A minibinder for a bacterial anti-sigma factor antagonist

A serine stands at the start of a helix in our target, an anti-sigma factor antagonist from Pseudomonadota, with an aspartate just before it and a hydrophobic patch alongside. What should a 93-residue minibinder offer such a surface? All structures here are computed, and every verdict on binding is drawn from those models, with nothing measured.

Target: MTHAEVNLDRGYAVVALQGEIDLYSSPQARELILGCLEEGRPTLVDLSAVSYIDSSGVASLVEGLQKARAGGLAFALVGVSEAAMKVLQLARLDTVFDVYSGIDACPAV

Starting binder: SKAGQYARIRVTNSKDKKEITLNLFGLEPGEIQDLDIPLLREFLEKLLTDKALKKEAMKEIKKGGFSSIDPSYMDSIIDIAALQMQNFLKHLN

The two are predicted to dock like this:
């Protein structure tokens, strides 16, 4: 089962994740996110199909954020579920990431 | 890094010197059966409240490959890991 895929949309690389993002699935998510950023692409992580995220998944998102900032690239989360938002809030990371309801709400790049 | 997928921590019981090694970010299948649950619960409570213990955990996690993450974010990530593991253990009985 695929937990992640990448599409280009409106100038963003959109990394779409699905299901549970945990110790077993987060390596693929991490590799895709960092890969898009290494290619110099503004990157969105679509969490709308994510039912659960743990600390390993959050660590992967943080690595993406730091990579994007270092490269001067836009990085945001879209479609963050209520469950995933609670995890971010637990760590006080909900204010660190740019979060949008969907790609339509994201700034133009 | 590839090693960043595992945050291995050694926990030693000061009274009897028993030791466990676990991945702070998650338990592998089969690990639960051999796990000293009371020791793990005590460790997780201390990890959330004892600044020195959390600092030691950060050092071990960075050895496992998370060296690029800023310490302030790593502090938050450890909080998530500890709280999620406490919740998991609560439902095992």
């Amino acid at each position: 089962m695929t937990h992640a895929e990448v599409n280009l949309d409106r100038g963003y690389a959109v990394v779409a994740l699905q299901g549970e993002i945990d110790l077993y699935s987060s390596p693929q998510a991490r590799e895709l996110i960092l890969g898009c950023l290494e290619e110099g692409r503004p990157t969105l992580v679509d969490l709308s199909a994510v039912s659960y995220i743990d600390s390993s998944g959050v660590a992967s998102l943080v690595e993406g954020l730091q990579k994007a900032r270092a490269g001067g690239l836009a990085f945001a989360l879209v479609g963050v579920s209520e469950a995933a938002m609670k995890v971010l809030q637990l760590a006080r990371l909900d204010t660190v990431f740019d979060v949008y309801s969907g790609i339509d709400a994201c700034p133009a790049v | 890094s590839k090693a960043g997928q595992y945050a291995r921590i050694r926990v030693t019981n000061s009274k009897d010197k028993k030791e466990i090694t676990l991945n702070l970010f998650g338990l592998e299948p089969g690990e639960i059966q051999d796990l000293d649950i009371p020791l793990l619960r005590e460790f997780l409570e201390k990890l959330l409240t004892d600044k020195a213990l959390k600092k030691e955990a950060m050092k071990e996690i960075k050895k496992g490959g998370f060296s690029s993450i800023d310490p302030s974010y790593m502090d938050s990530i450890i909080d998530i890991a500890a709280l999620q593991m406490q919740n998991f253990l609560k439902h095992l009985n």

That serine is the target's Ser55. The binder's fourth helix lies over it and the target's Val58, Ala59, Val62, Val87 and Ala91, while two binder loops reach the target's Tyr24 and Gln66. Each step makes replacements in the incumbent, the best design so far, and is judged against it.

1. Is the F66Y+S76R variant predicted to be the better binder? Yes, by a wide margin, and it becomes the incumbent. The binder's loop residue Tyr66 rests on the target's Ala59, as phenylalanine did. On the binder's helix, Arg76 still lies against the target's Ala91 and Leu93, but its hydrogen bond moves from the backbone of Ala91 to that of Arg92, despite the like charge. Arginine's reach may help, though the two replacements share the credit.

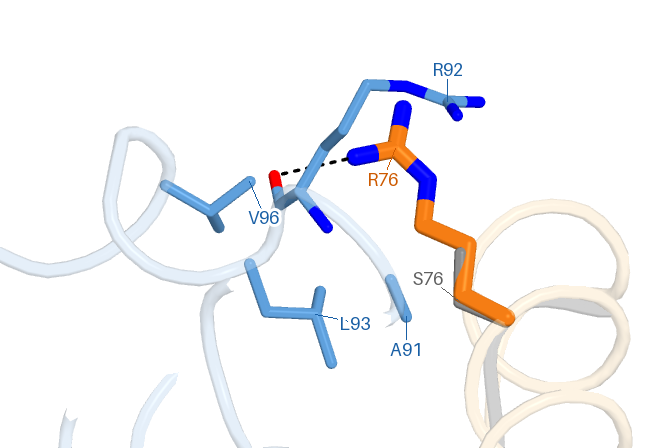
S76R beside the target's Ala91, Arg92 and Leu93, with the old side chain gray, the new one orange and target residues blue. These views use one predicted model apiece and draw its polar contacts as dashes; the text goes by what most predictions agree on, which may be fewer bonds.

2. Does S68R+A81G enhance predicted binding? No, it reduces it sharply. In the binder's loop, Arg68 keeps the backbone hydrogen bond to the target's Gln66 but drops serine's bond to Glu63, and no salt bridge takes its place. Binder position 81 only grazes the target's Ser55 either way, so glycine may cost something by loosening the helix.

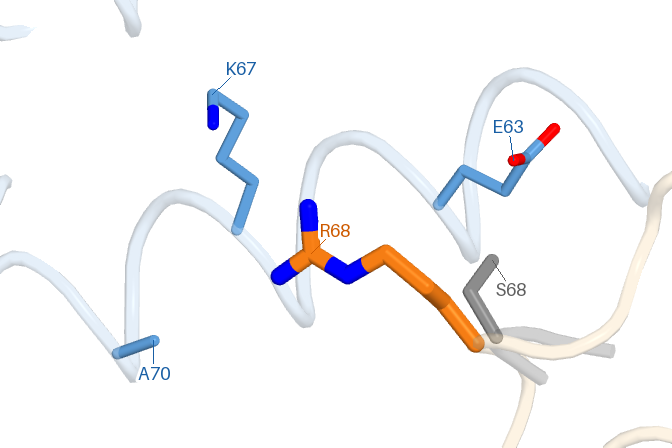
S68R with the target's Glu63, Lys67 and Ala70.

3. Is predicted binding impaired by K2P+Y73M? Not at all; it is enhanced, and both replacements are carried forward. The binder's Pro2 hardly meets the target. On the helix, Met73 keeps the target's Val62 and Val96 but gives up tyrosine's contacts with Gln66, Leu93 and Arg69. The binder's Asp70 now leans on Gln66, and its Arg76 adds a bond to the Ala91 backbone, so a slimmer side chain may let its neighbours settle.

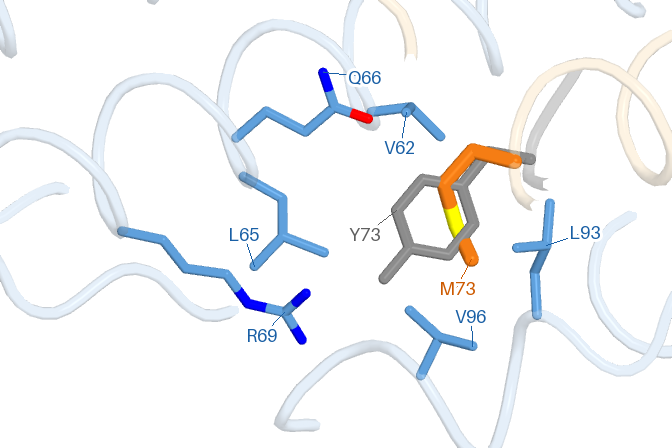
Y73M among the target's Val62, Gln66, Arg69, Leu93 and Val96.

4. Is the S68A+I77V variant predicted to bind better? No, far worse. The binder's Ala68 loses serine's hydrogen bonds to the target's Glu63 and Gln66. On the helix, the shorter Val77 retains the target's Ala59 but lets go of Ser55 and Val62. Farther off, the binder's Gln5 loses the target's Arg30 and Glu63, which suggests a disturbance beyond the two trimmed side chains.

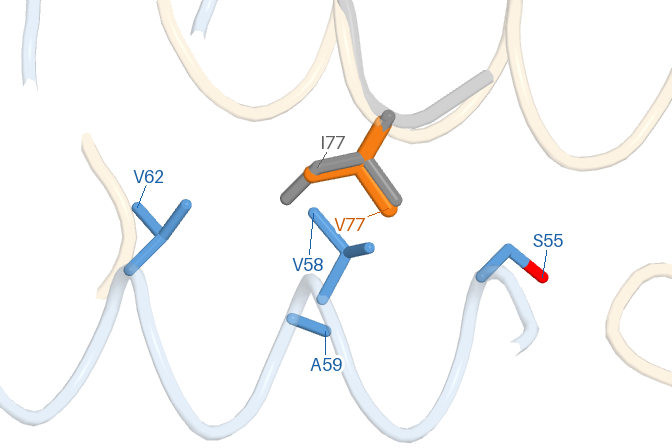
I77V facing the target's Ser55, Val58, Ala59 and Val62.

5. Does E28R+R76L+Q84S enhance binding in the model? No, it greatly reduces it. The binder's Arg28 gains a hydrogen bond to the target's Tyr24. But Leu76, though still against the target's Ala91 and Leu93, has no polar tip to bond to their loop's neighbouring backbone. The binder's Ser84 also loses glutamine's bonds to the backbone of the target's Ile53 and Ser55. These losses plausibly outweigh the gain.

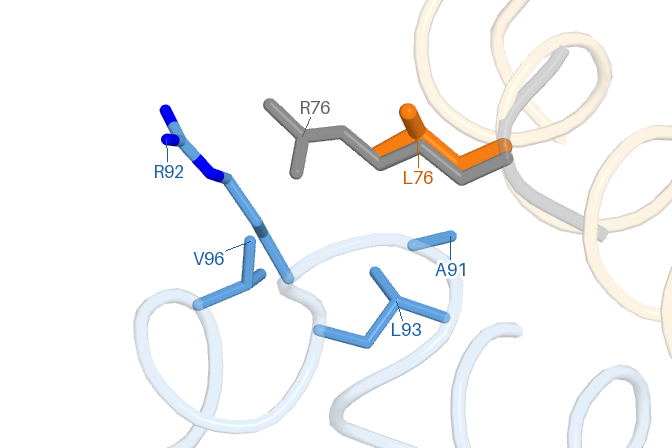
R76L beside the target's Ala91, Arg92 and Leu93.

6. Is predicted binding impaired by E28D+S68A+I77V? Not at all; it is enhanced, and this is the new incumbent. The binder's Asp28 lies against the target's Tyr24 and hydrogen bonds to it, where glutamate had come to only skim it. The binder's Gly26 and Leu27 gain backbone bonds to the target's Ser55 and Asp54, respectively. Ala68 now makes the backbone bond to the target's Gln66, and Val77 touches Ser55 as well as Ala59. Only E28D separates this variant from step 4, so it earns the credit for the reversal, perhaps because the shorter acid draws its loop closer.

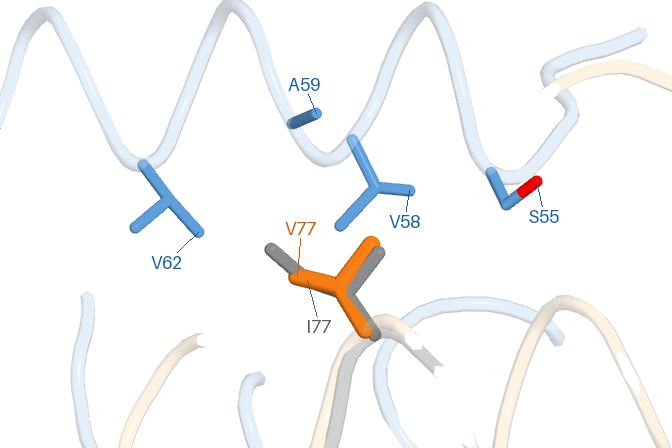
I77V with the target's Ser55, Val58, Ala59 and Val62.

7. Is L27A+Y66L+D70E predicted to give the better binder? No, a much poorer one. The binder's Ala27 loses the backbone bond to the target's Asp54, and Leu66 scarcely reaches Ala59, where the aromatic ring sat. Glu70 meets the target's Gln66 just as aspartate did, so suspicion falls on the two shrunken side chains. The binder's Gln5 also comes away.

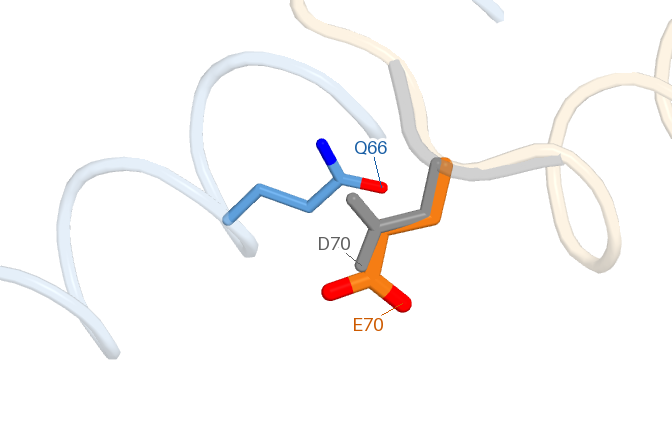
D70E next to the target's Gln66.

8. Does F25L+V77M enhance predicted binding? No, it reduces it. The binder's Met77 reaches further across the hydrophobic patch, touching the target's Val58, Ala59 and Val62, and makes a backbone bond to Ser55. In the loop, however, Leu25 only brushes the Ala59 that phenylalanine covered, and the binder's Gln5 loses its partners. A fuller fit under the helix may not repay a looser fit beside it.

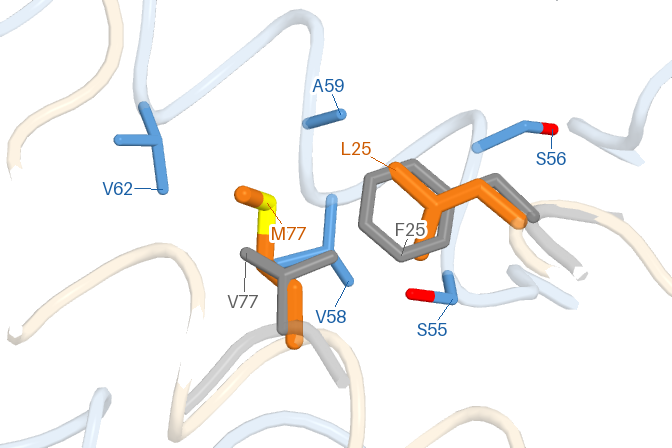
V77M and F25L around the target's Ser55, Ser56, Val58, Ala59 and Val62.

9. Is modelled binding impaired by A81F+Q84E? Yes, severely. The binder's Phe81 gains no more contact than alanine had. Glu84 abandons the backbone of the target's Ile53 and Ser55 for Leu90, and the backbone bonds of the binder's Gly26 and Leu27 go too. Glutamate has glutamine's shape, but it cannot donate a hydrogen bond and would bring negative charge near the target's Asp54, a likely mismatch.

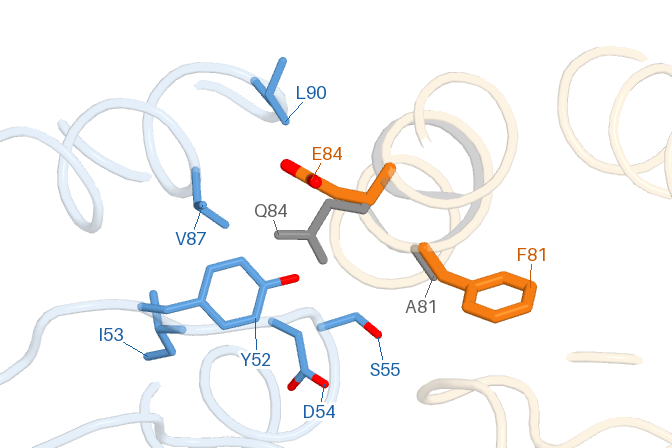
Q84E and A81F near the target's Ile53, Asp54, Ser55 and Leu90.

10. Is the M73S+I80Y+Q84S variant predicted to be the better binder? No, far worse. The model cannot place it reliably, so we can reason only from the old contacts along the binder's helix. Serine at 73 would uncover the target's Val62 and Val96, tyrosine at 80 might crowd Val58, Val87 and Ala91, and serine at 84 is probably too short for glutamine's bonds.

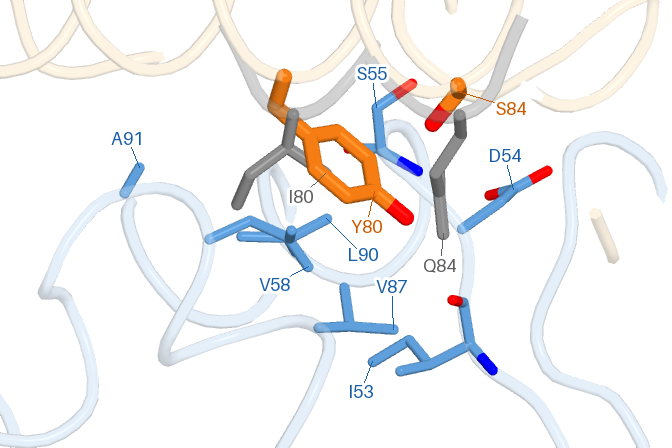
I80Y and Q84S laid onto the incumbent's pose, with the target's Ile53, Ser55, Val58, Val87 and Ala91.

11. Does F25M+L27N+I80P enhance predicted binding? No, it reduces it drastically, and no dependable arrangement emerges. The binder gives up the ring that rested on the target's Ala59 and the leucine whose backbone bonded to Asp54. Proline at 80 both replaces a central hydrophobic side chain and is likely to kink the binder's helix, though we cannot apportion the damage.

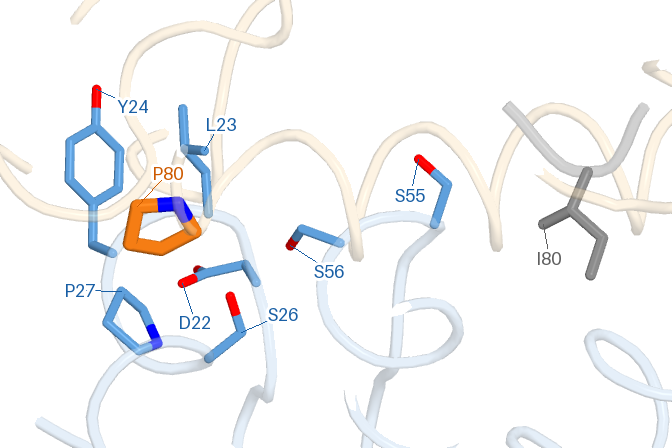
The I80P variant laid onto the incumbent's pose, with the target's Leu23, Tyr24, Ser55 and Ser56.

12. Is predicted binding impaired by G26D+I69L? Yes, heavily. In its loop, the binder's Leu69 touches the target's Ala59, Val62 and Glu63, exactly as isoleucine did. Asp26 meets the target's Leu23 but loses glycine's backbone bond to Ser55, and the binder's Gln5 detaches. Position 26 is the likelier cause, since glycine allows close approaches and backbone angles that other residues resist.

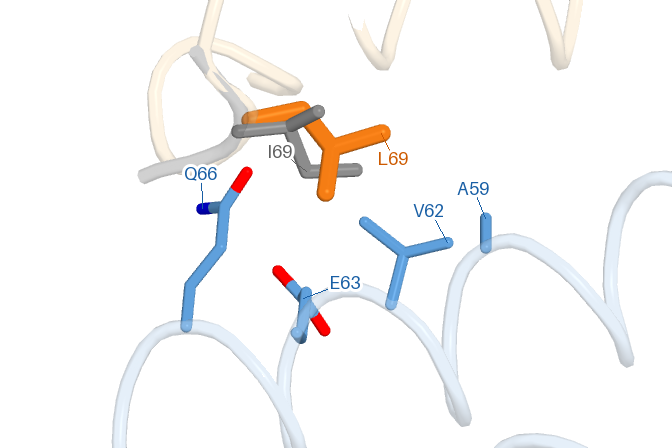
I69L against the target's Ala59, Val62, Glu63 and Gln66.

13. Is the A3G+A68S variant predicted to bind better? No, worse. The binder's position 3 remains at the fringe, near the target's Pro27. Restoring Ser68 does not restore its earlier bond to the target's Glu63, and the backbone bond to Gln66 fades. The binder's Gly26, Leu27 and Asp28 all lose their hydrogen bonds, a distant effect that the local contacts do not explain.

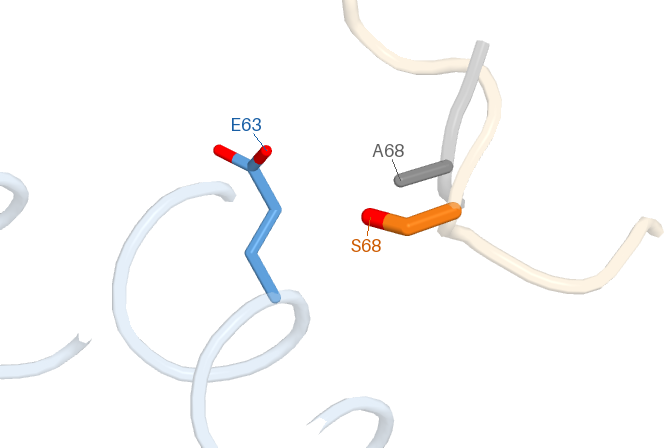
A68S near the target's Glu63.

14. Does N23L+Q84Y enhance binding in the model? No, it reduces it greatly, leaving the binder's position uncertain. The binder's Asn23, on a strand, lay against the target's Leu23, seemingly a fair partner for another leucine. Tyrosine at 84, though, puts a bulky ring where an amide bonded to the backbone of the target's Ile53 and Ser55, which looks the more probable trouble.

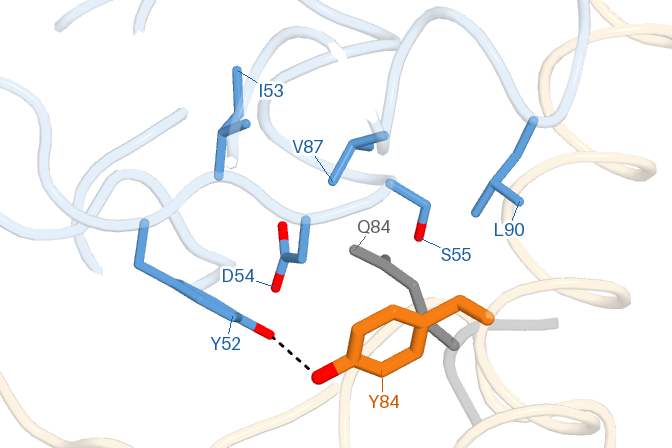
Q84Y by the target's Tyr52, Ile53, Asp54 and Ser55.

15. Is predicted binding impaired by F25W+L27I+A81G? Yes, badly. The binder's Trp25 spreads over the target's Leu23, Ser55, Ser56 and Ala59 and adds a backbone bond to Ser55. Yet Ile27 has no lasting contact in place of leucine's bond to Asp54, and the binder's Gln5 is again released. The larger ring may displace the loop, while Gly81, still peripheral, may soften the helix.

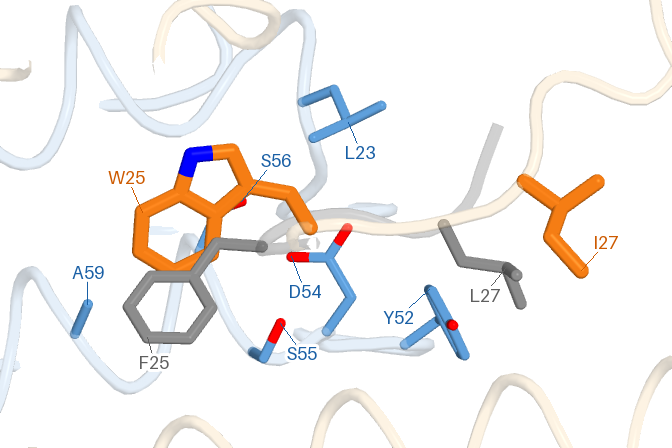
F25W and L27I with the target's Leu23, Asp54, Ser55, Ser56 and Ala59.

16. Is G26R+L27K+M73F predicted to give the better binder? No, a far weaker one, despite new contacts. The binder's Lys27 forms salt bridges with the target's Glu20 and Asp22, Arg26 meets Leu23, and Phe73 adds Gln66 and Leu93 to methionine's partners. But the loop's backbone bonds to the target's Asp54 and Ser55 vanish, as do the contacts of the binder's Gln5. Charge pairing apparently does not make up for them.

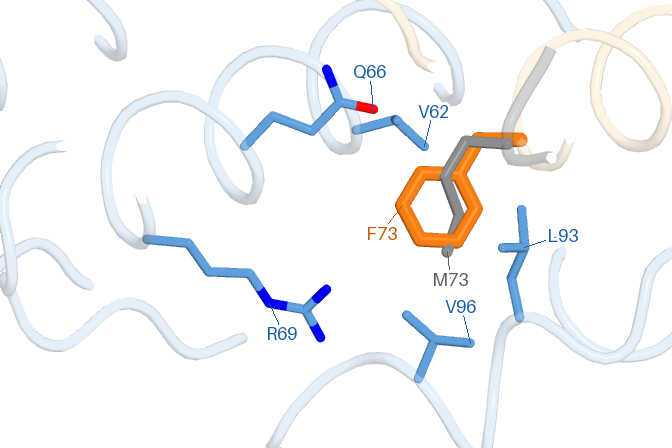
M73F among the target's Val62, Gln66, Arg69, Leu93 and Val96.

17. Does A3M+Q84N enhance predicted binding? No, it reduces it steeply, and the model finds no trustworthy placement. The binder's Ala3 was hardly in contact, which points toward position 84. Asparagine keeps the amide but is one carbon shorter, perhaps too short to reach the backbone of the target's Ile53 and Ser55.

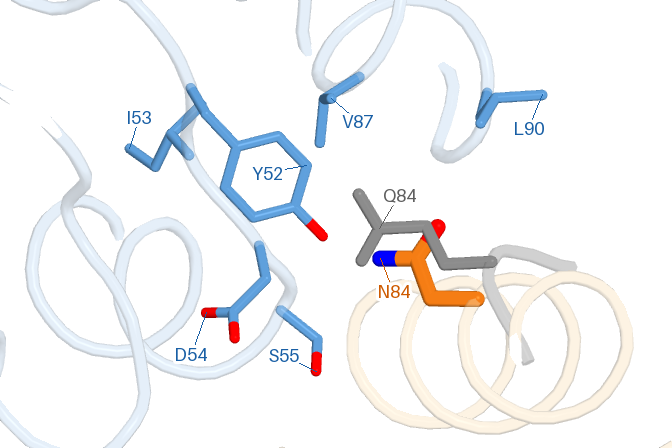
Q84N by the target's Ile53, Asp54 and Ser55.

18. Is modelled binding impaired by L27V+L83H? Yes, and by a lot. The binder's Val27 loses the backbone bond to the target's Asp54, as alanine, isoleucine and lysine did, so leucine may be shaping the loop. On the helix, the more polar His83 nearly loses the target's Leu90, a natural partner for leucine. The binder's Gln5 slips off as well.

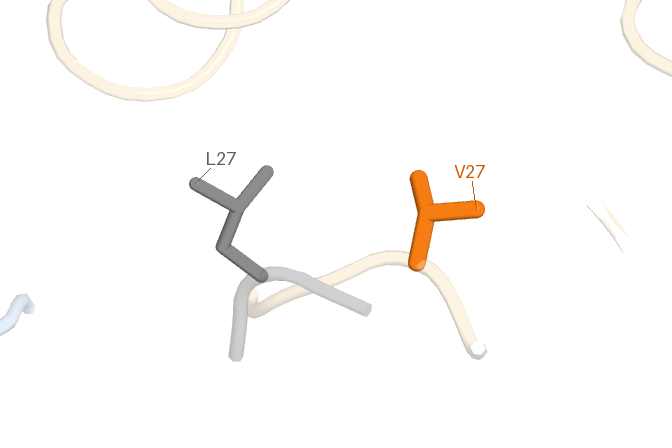
L27V, with the old binder laid onto the new pose and no target residue close enough to draw.

19. Is the G26N+R76D variant predicted to be the better binder? No, far worse, with no reliable docked structure. The binder loses the glycine that bonded to the target's Ser55. Aspartate at 76 might seem to suit the target's Arg92, but arginine bonded to the backbone there, and a short acid cannot donate such bonds.

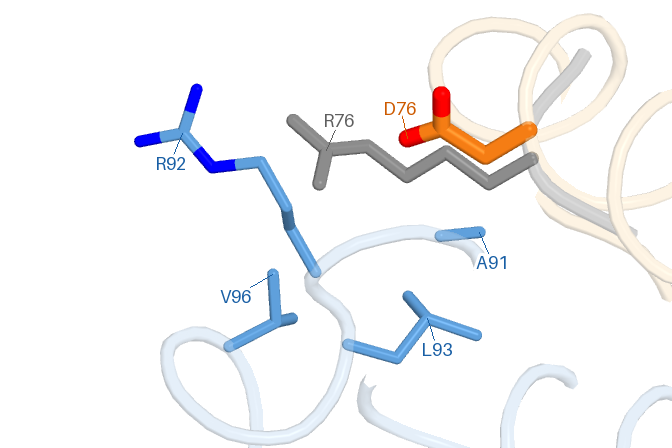
R76D laid onto the incumbent's pose, with the target's Ala91, Arg92 and Leu93.

The best design overall is the incumbent from step 6, carrying K2P+E28D+F66Y+S68A+Y73M+S76R+I77V. It is predicted to bind far better than the starting design, and its interface is modelled with confidence.

Final binder: SPAGQYARIRVTNSKDKKEITLNLFGLDPGEIQDLDIPLLREFLEKLLTDKALKKEAMKEIKKGGYSAIDPSMMDRVIDIAALQMQNFLKHLN

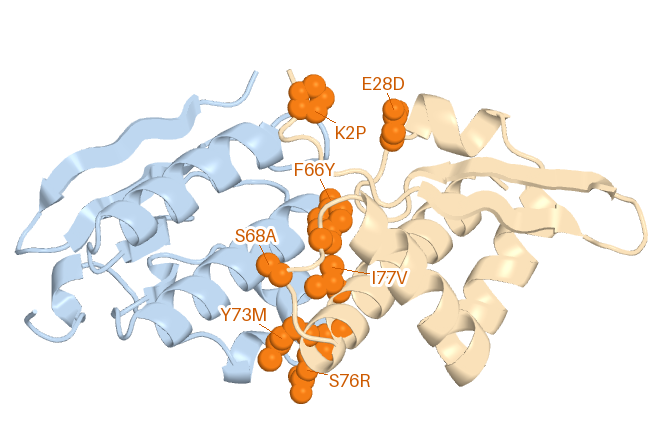
The whole final complex, with the target pale blue, the binder pale orange and the side chains that differ from the start as orange spheres.

So what does this target want? Since replacements came in groups, most single preferences are inferences. On the binder's helix, the predictions favor hydrophobic side chains of moderate size: Met73 on the target's Val62 and Val96, Val77 on Ala59, Ile80 among Val58, Val87 and Ala91, and Leu83 on Leu90. They also favor long hydrogen-bond donors that reach the target's backbone, Arg76 at Ala91 and Arg92, and Gln84 at Ile53 and Ser55.

In the binder's loops, the predictions favor aromatic rings at 25 and 66 and an aliphatic side chain at 69 around the target's Ala59, with the backbone of Ala68 and Asp70 bonding to Gln66. They favor Gly26 and Leu27 for backbone bonds to the target's Ser55 and Asp54, and the short acid Asp28 at Tyr24. The binder's Gln5 should stay on the target's Arg30 and Glu63, contacts that many poorer variants lose.

They argue against replacing the binder's Gly26, Leu27 or Gln84, even with close relatives, against leucine or aspartate at 76, and against proline or a bulky ring at 80. They also warn against enlarging a side chain for extra contact when the loop's backbone bonds or Gln5's hold are the price.